Nanobody replacements against an ACT domain-containing protein

Target, an ACT domain-containing protein from unclassified candidate division KSB1: MEKVQELFVILEDKPRALGELMKILSNNDVKILSIGVFVDSAKLIVNEPEETKKLLLSHNYAVEIRDVLKVQIDNSPKELAYITERIGHVGINISHAYGTTNARTNQLTLILDVADVKTALSLFS

Starting nanobody: EVQLVESGGGVVQPGGSLRLSCVASRIDVGSNMMAWYRQTPGNQRDWLATITSDGNINYADSVKGRFTVSRDNAKNTVYLQMNSLRPEDTALYYCRDVDRYYWGQGTLVTVSS

This is the structural model for those sequences.
Amino acid sequence: MEKVQELFVILEDKPRALGELMKILSNNDVKILSIGVFVDSAKLIVNEPEETKKLLLSHNYAVEIRDVLKVQIDNSPKELAYITERIGHVGINISHAYGTTNARTNQLTLILDVADVKTALSLFS
Amino acid sequence: EVQLVESGGGVVQPGGSLRLSCVASRIDVGSNMMAWYRQTPGNQRDWLATITSDGNINYADSVKGRFTVSRDNAKNTVYLQMNSLRPEDTALYYCRDVDRYYWGQGTLVTVSS
Repeated sequence: MEKVQELFVILEDKPRALGELMKILSNNDVKILSIGVFVDSAKLIVNEPEETKKLLLSHNYAVEIRDVLKVQIDNSPKELAYITERIGHVGINISHAYGTTNARTNQLTLILDVADVKTALSLFS
Repeated sequence: EVQLVESGGGVVQPGGSLRLSCVASRIDVGSNMMAWYRQTPGNQRDWLATITSDGNINYADSVKGRFTVSRDNAKNTVYLQMNSLRPEDTALYYCRDVDRYYWGQGTLVTVSS
């Protein structure tokens, strides 16, 4: 479990909004490590978060860098239940989560948006 | 619990001005990305303006040059100064704590002669 930086990008709810964002990132060789897309936003883990923020600001995107948790666990309901239950027990809200699996390793990678990243991280140190 | 309370809406003539306020409790407006949205009946909320925690400001094209977002951290308040108002600016205006997905109740702006 580690703290990582996430770009939170406001997207207008319009056709092509995501495609235009992706084109800017592609034209500037930004590597996307993780992506979550929602109705009014894109959440990105990228290789150079501060430089990518500057790039997107120059194209008039509203963007913020946020601390989030990256969790890698066995792809089992037991492990996910343990992690989320322990965070909840100390009263830390999980507002958003997105993730992917690796079929070769049977691991689940999650990005967790929690109210108190520092305290949540200390639970698993 | 986090609360956002918008105020300053009202009826104004075309070309007029209004200043909206959003008073926050239990969050610091200076430490969060704060935004203004508006909504007309039957439509989704439209993004208008954002001020980030480090002070970067962005506007939607439809309001750029007419609206100004600002904040006063000592009063824990975000403002939307609206100038050169048009009938199409008539809407319910919302303040939002974007990072934590909190919304205010909205304040109504009506632009009519």

Residues are numbered sequentially along each chain, not by an antibody scheme. The site on the target spanned strand residues F8, I10, K43, V63, E64, R66, S95, H96 and D113, helical K53 and L57, and loop residues E12, D13, D40, N60, Y61 and A62. All structures here were predicted, and all binding outcomes were computed from them rather than measured. Each step made two nanobody replacements in the running best, and they were carried forward only if the variant improved on it.

Step 1. S53->G and V98->A changed a CDR2 serine that hydrogen-bonded to target E64 and a CDR3 valine that lay against target F8 and I10. The variant was predicted to bind the target worse. It had no reliable bound structure, so its contacts were unknown. Glycine lacks serine's hydroxyl and alanine covers less hydrophobic surface than valine, and either loss may have mattered.

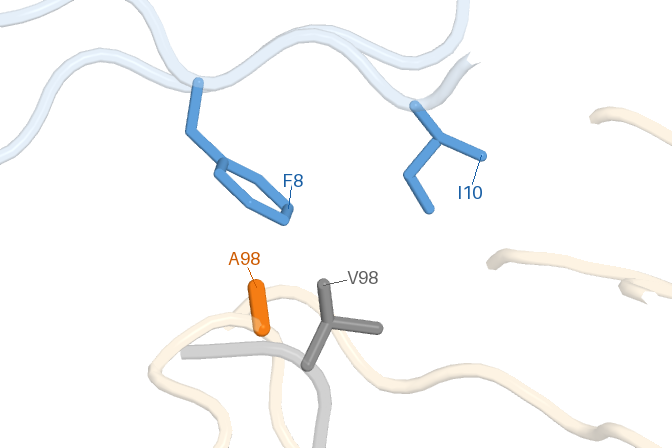
V98->A beside target F8 and I10, with the old side chain gray, the new one orange and target residues blue. Here and below, any dashes link polar atoms that lie close in one sampled model; only those that persist from model to model count as bonds in the text.

Step 2. N56->M in CDR2 and R100->V in CDR3 replaced an asparagine resting on target L57 and an arginine near the similarly charged target R66. The binder bearing them was expected to stick to the target far worse than the running best. It could not be placed with confidence. Any relief of charge repulsion was apparently outweighed, perhaps because methionine was too long for position 56.

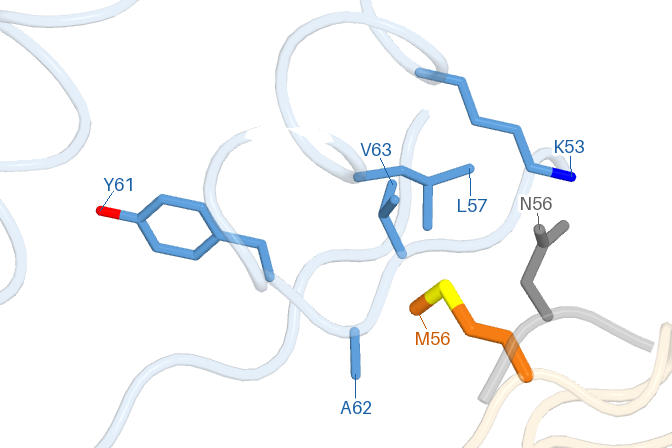
N56->M with target K53, L57, Y61, A62 and V63.

Step 3. T52->S and N56->D were both in CDR2, where T52 grazed target V63 and E64 and N56 touched target L57. They seemed to leave predicted affinity about intact, and were not kept. Both new residues held the old contacts, probably because they were similar in size to the originals. Elsewhere, small changes went both ways: binder Y101 gained a hydrogen bond to target R66, while binder S53 lost its backbone bond to target E64.

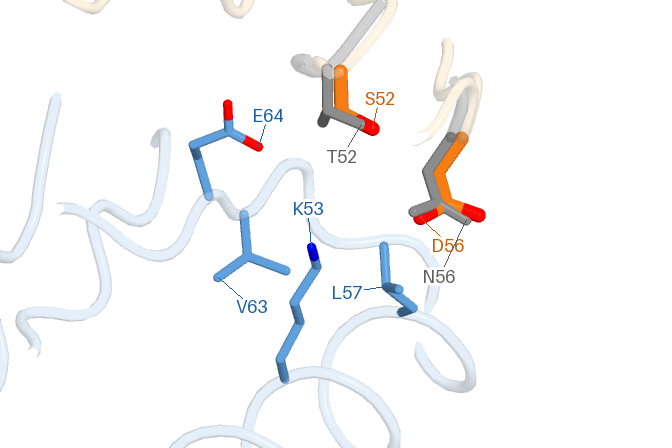
N56->D and T52->S with target K53, L57, V63 and E64.

Step 4. T50->N changed a CDR2 threonine that met target I10 and A62. Y101->W changed a CDR3 tyrosine that lay against target F8 and H96 and hydrogen-bonded to target K43. Given these, the variant was expected to fall far short of the running best. No dependable complex emerged. Asparagine may have been too polar for the nonpolar patch, or tryptophan, bulkier and without a hydroxyl, may have failed to stand in for tyrosine.

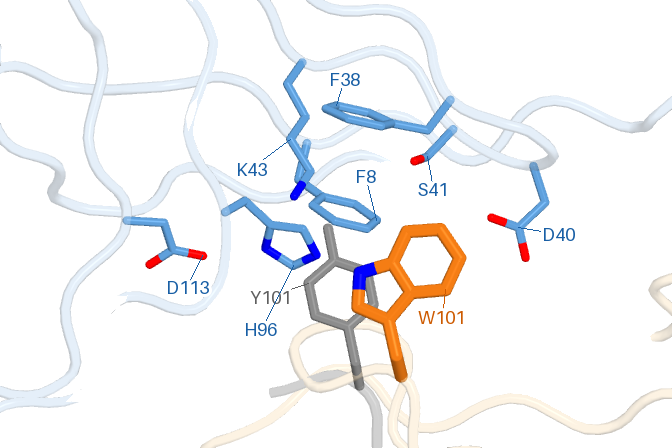
Y101->W among target F8, D40, K43, H96 and D113.

Step 5. T52->L enlarged the residue at the edge of target V63 and E64, while Y101->V removed the ring that reached target F8, K43 and H96. The variant was predicted to bind far worse. Its position on the target was uncertain. Valine offers neither tyrosine's reach nor its hydrogen bond, and leucine may have crowded CDR2, but the two effects could not be separated.

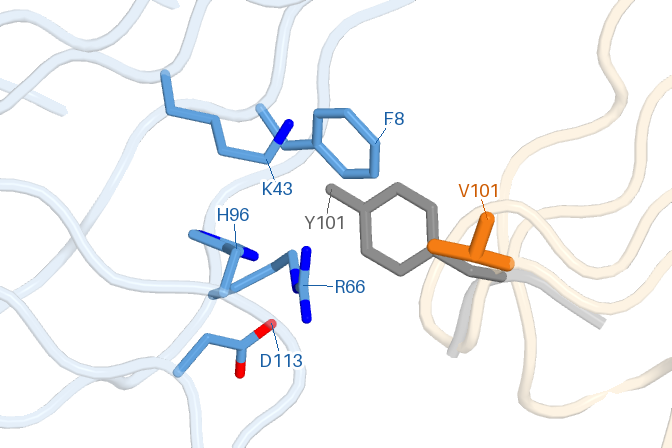
Y101->V with target F8, K43, R66, H96 and D113.

Step 6. N58->T replaced a CDR2 residue that hydrogen-bonded to the backbone of target Y61 and touched A62. D99->E lengthened a CDR3 residue that made a salt bridge and a backbone hydrogen bond with target R66, close to the acidic target E64. This binder was modelled as sticking better than the running best, and took its place. T58 lay along target N60, Y61 and A62, and E99 kept the salt bridge while packing against target E64 and R66. Binder M33 also reached target V63. The broader packing seems to have outweighed the two lost hydrogen bonds.

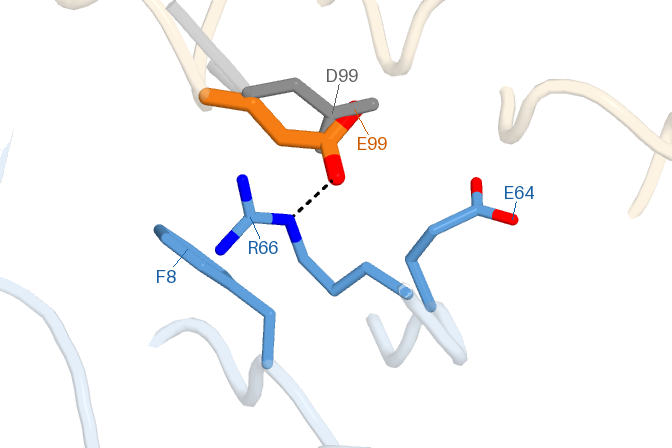
D99->E with target F8, E64 and R66.

Step 7. S53->I and D54->E altered neighbours in CDR2: the serine bonded to target E64, and the aspartate that paired with target K53 while sitting near E64. They seemed to diminish predicted affinity sharply. No trustworthy arrangement was found. Glutamate preserved the charge, so isoleucine, which has no hydroxyl to offer target E64, was the likelier cause, though it was not tested alone.

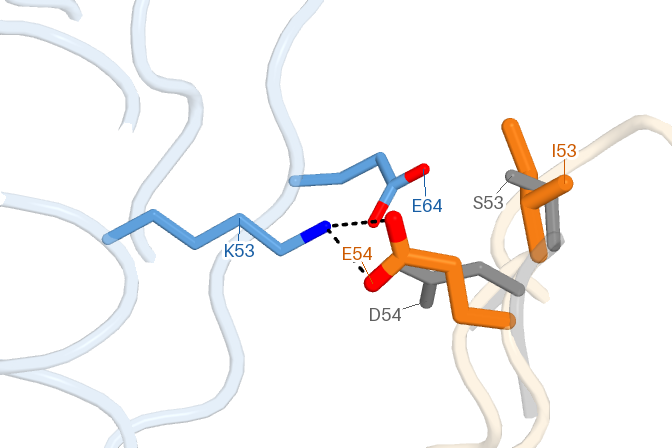
D54->E and S53->I beside target K53 and E64.

Step 8. S31->L changed a CDR1 residue with no lasting target contact, and Y101->R changed the tyrosine that bonded to target K43 and leaned on H96. Given both, the variant was expected to fall short of the running best. L31 still made no consistent contact. R101 formed a salt bridge with target D40 but gave up K43 and H96, and framework Q44 lost its hydrogen bond to target D13. The new charge pair apparently did not make up for those losses.

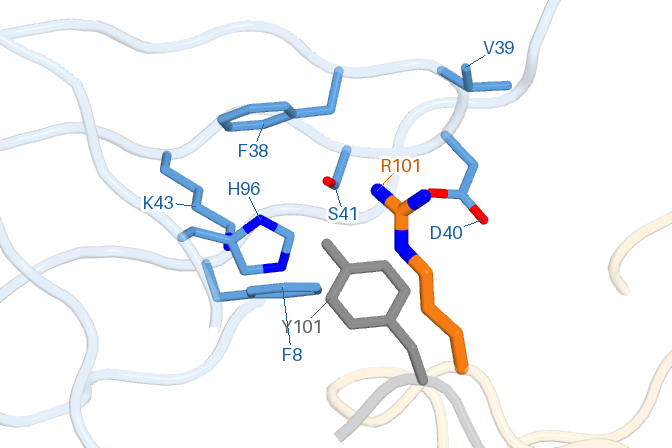
Y101->R among target F8, F38, D40, K43 and H96.

Step 9. D54->E lengthened the partner of target K53, and T58->V exchanged a hydroxyl for a methyl beside target N60, Y61 and A62. The variant was predicted to bind worse. E54 kept the salt bridge and V58 touched the same residues, so the local contacts did not explain the decline. Binder M33 lost target V63 and binder Q44 lost its bond to target D13, which may reflect a small shift of the whole nanobody.

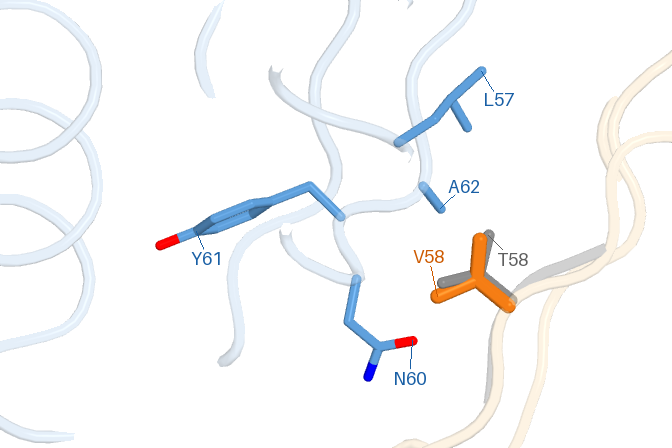
T58->V with target L57, N60, Y61 and A62.

Step 10. N56->R put a long, positive side chain at the contact with target L57, and R96->M removed the CDR3 arginine paired with target D40. The binder bearing them was expected to stick far worse than the running best. It had no credible placement. Methionine cannot form the salt bridge, and arginine at 56 may have been too large, or repelled by nearby target K53.

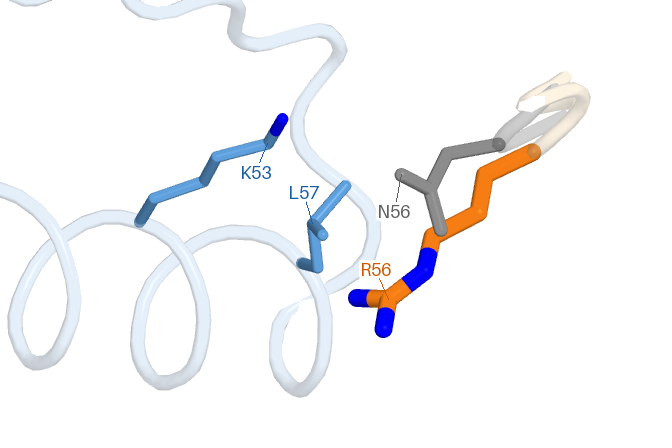
N56->R beside target K53 and L57.

Step 11. N56->D changed the residue on target L57, and E99->I replaced the glutamate that paired with target R66 but also pressed against the like-charged target E64. They seemed to enhance predicted affinity, and the variant became the running best. D56 stayed on target L57, and I99 packed against target F8 and R66. Binder D54 was also no longer close to target E64. Nonpolar packing and less repulsion may have been worth more than the salt bridge. N56->D had been part of a neutral pair in step 3, which pointed to I99 without proving it.

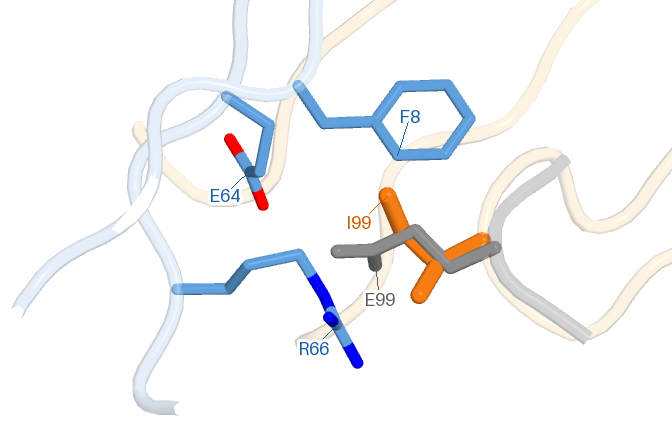
E99->I with target F8, E64 and R66.

Step 12. S53->W and R96->Y put aromatic rings in place of the serine bonded to target E64 and the arginine paired with target D40. Given these, the variant was expected to fall far short of the running best. No binding geometry could be trusted. Each replacement removed a polar anchor that the ring probably could not reproduce, and tryptophan may also have lacked room.

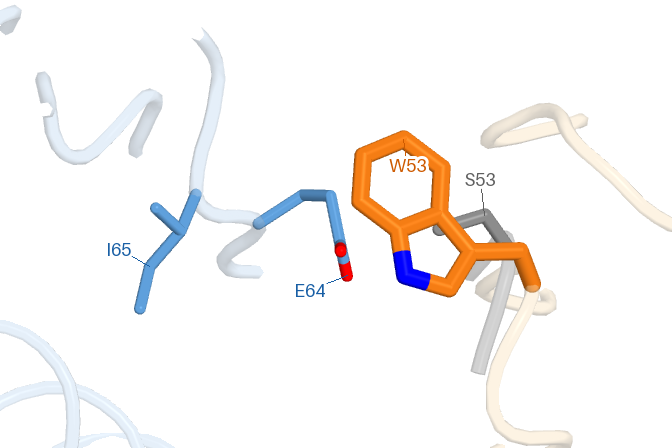
S53->W beside target E64 and I65.

Step 13. I57->L changed a binder CDR2 residue with no regular target contact, and V98->P changed the valine on target F8 and I10. The variant was predicted to bind better and became the running best. Binder L57 stayed off the target, while P98 kept both of valine's contacts. Binder M33 gained target F8 and I99 gained target E64. Binder Y101 lost target F8 but added a hydrogen bond to H96. Proline may have stiffened CDR3 in a favorable shape, although an indirect effect of the leucine could not be excluded.

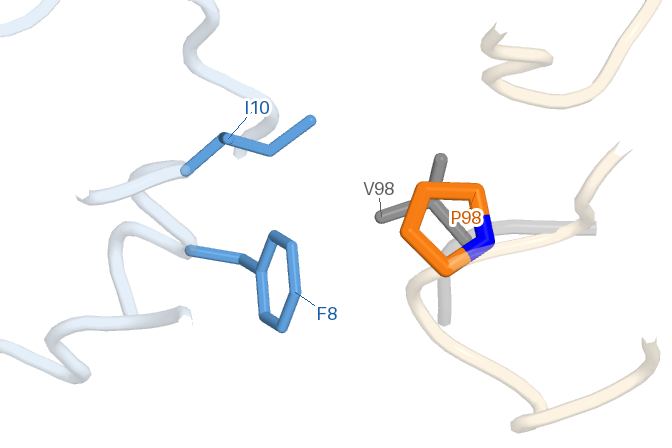
V98->P against target F8 and I10.

Step 14. T58->Y enlarged the residue along target N60, Y61 and A62, and Y101->H shortened the one that hydrogen-bonded to target K43 and H96. This binder was modelled as sticking far worse than the running best. Y58 extended to target L57, which binder D56 no longer touched. H101 held on to target H96 but not K43, and binder P98 lost target I10. The larger ring may have displaced D56, while histidine was probably too short to bridge both partners.

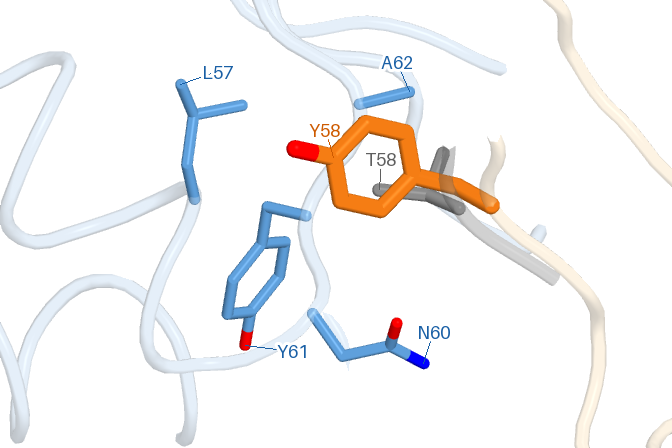
T58->Y with target L57, N60, Y61 and A62.

Step 15. A35->V in CDR1 and T52->M in CDR2 enlarged two marginal residues, the first brushing target I10 and the second target V63 and E64. They seemed to diminish predicted affinity. V35 remained marginal, and M52 packed against target A62 and E64. However, binder D54 lost its salt bridge to target K53, D56 lost target L57, and T58 lost target Y61. The methionine may have wedged the rest of CDR2 away.

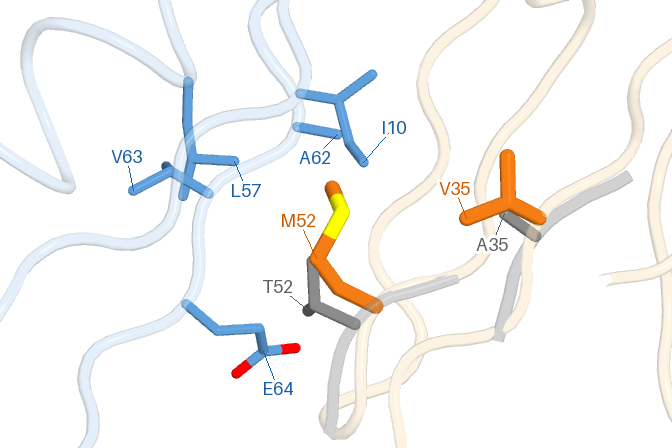
T52->M and A35->V with target I10, L57, A62, V63 and E64.

Step 16. P98->F changed the proline on target F8 and I10, and Y101->F removed the hydroxyl from the tyrosine bonded to target K43 and H96. Given these, the variant was expected to fall short of the running best. F98 kept proline's contacts and added a backbone hydrogen bond to target R66. F101 packed against target F8, S95 and H96 but made neither hydrogen bond. Binder M33 lost target A62 and V63, and T58 lost target N60. The missing hydroxyl, the added bulk at 98, or both could have been responsible.

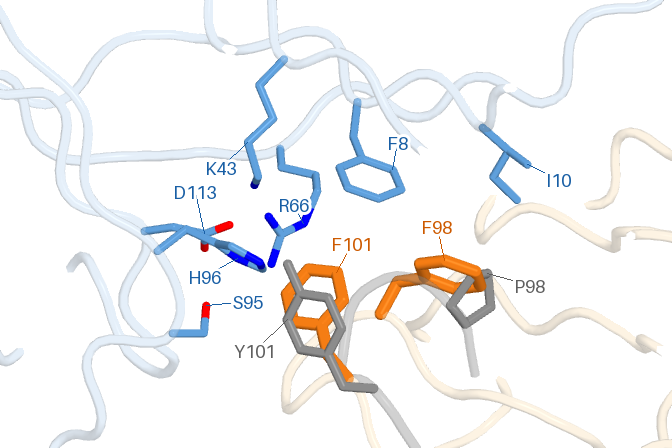
Y101->F and P98->F with target F8, I10, K43, R66, S95 and H96.

Step 17. I99->E and Y101->E made acidic residues of the isoleucine against target F8, E64 and R66 and the tyrosine bonded to target K43 and H96. The variant was predicted to bind worse. E99 regained the salt bridge with target R66, along with the unfavorable proximity to E64. E101 only grazed target H96 and did not pair with K43. Losing the tyrosine's contacts and restoring the repulsion probably both contributed.

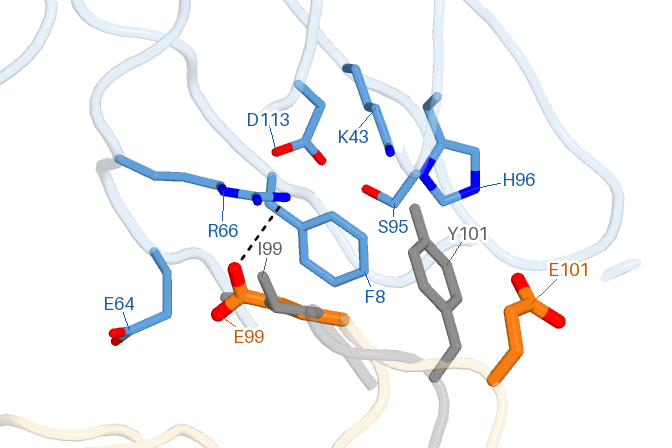
I99->E and Y101->E with target F8, K43, E64, R66 and H96.

The overall best was the design from step 13, carrying N56->D, I57->L, N58->T, V98->P and D99->I. It had a confidently modelled interface and was predicted to bind far better than the start.

Final nanobody: EVQLVESGGGVVQPGGSLRLSCVASRIDVGSNMMAWYRQTPGNQRDWLATITSDGDLTYADSVKGRFTVSRDNAKNTVYLQMNSLRPEDTALYYCRDPIRYYWGQGTLVTVSS

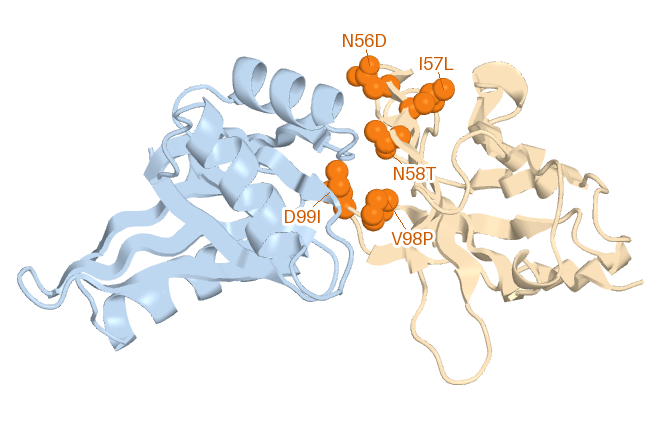
The whole final complex, with the target pale blue, the binder pale orange and side chains that differ from the start as orange spheres.

Because replacements came in pairs, preferences at single positions remained inferences. The predictions favored nonpolar cover over target F8 and I10, supplied by binder M33, W47, P98 and I99. At 99, isoleucine was preferred to an acid, which attracted target R66 but sat close to E64.

Around that patch, the predictions favored keeping the binder's polar anchors: S53 for target E64, D54 for target K53, R96 for target D40, Q44 for target D13, and Y101 for target K43 and H96. Tyrosine appeared to need both its ring and its hydroxyl, since every variant without it fared worse.

In CDR2 they favored compact side chains: threonine at 50 and 58 against target A62, threonine or serine at 52, and aspartate or asparagine at 56 against target L57. They argued against long or bulky residues at 52, 53, 56 and 58, and against giving up an anchor for a new contact elsewhere.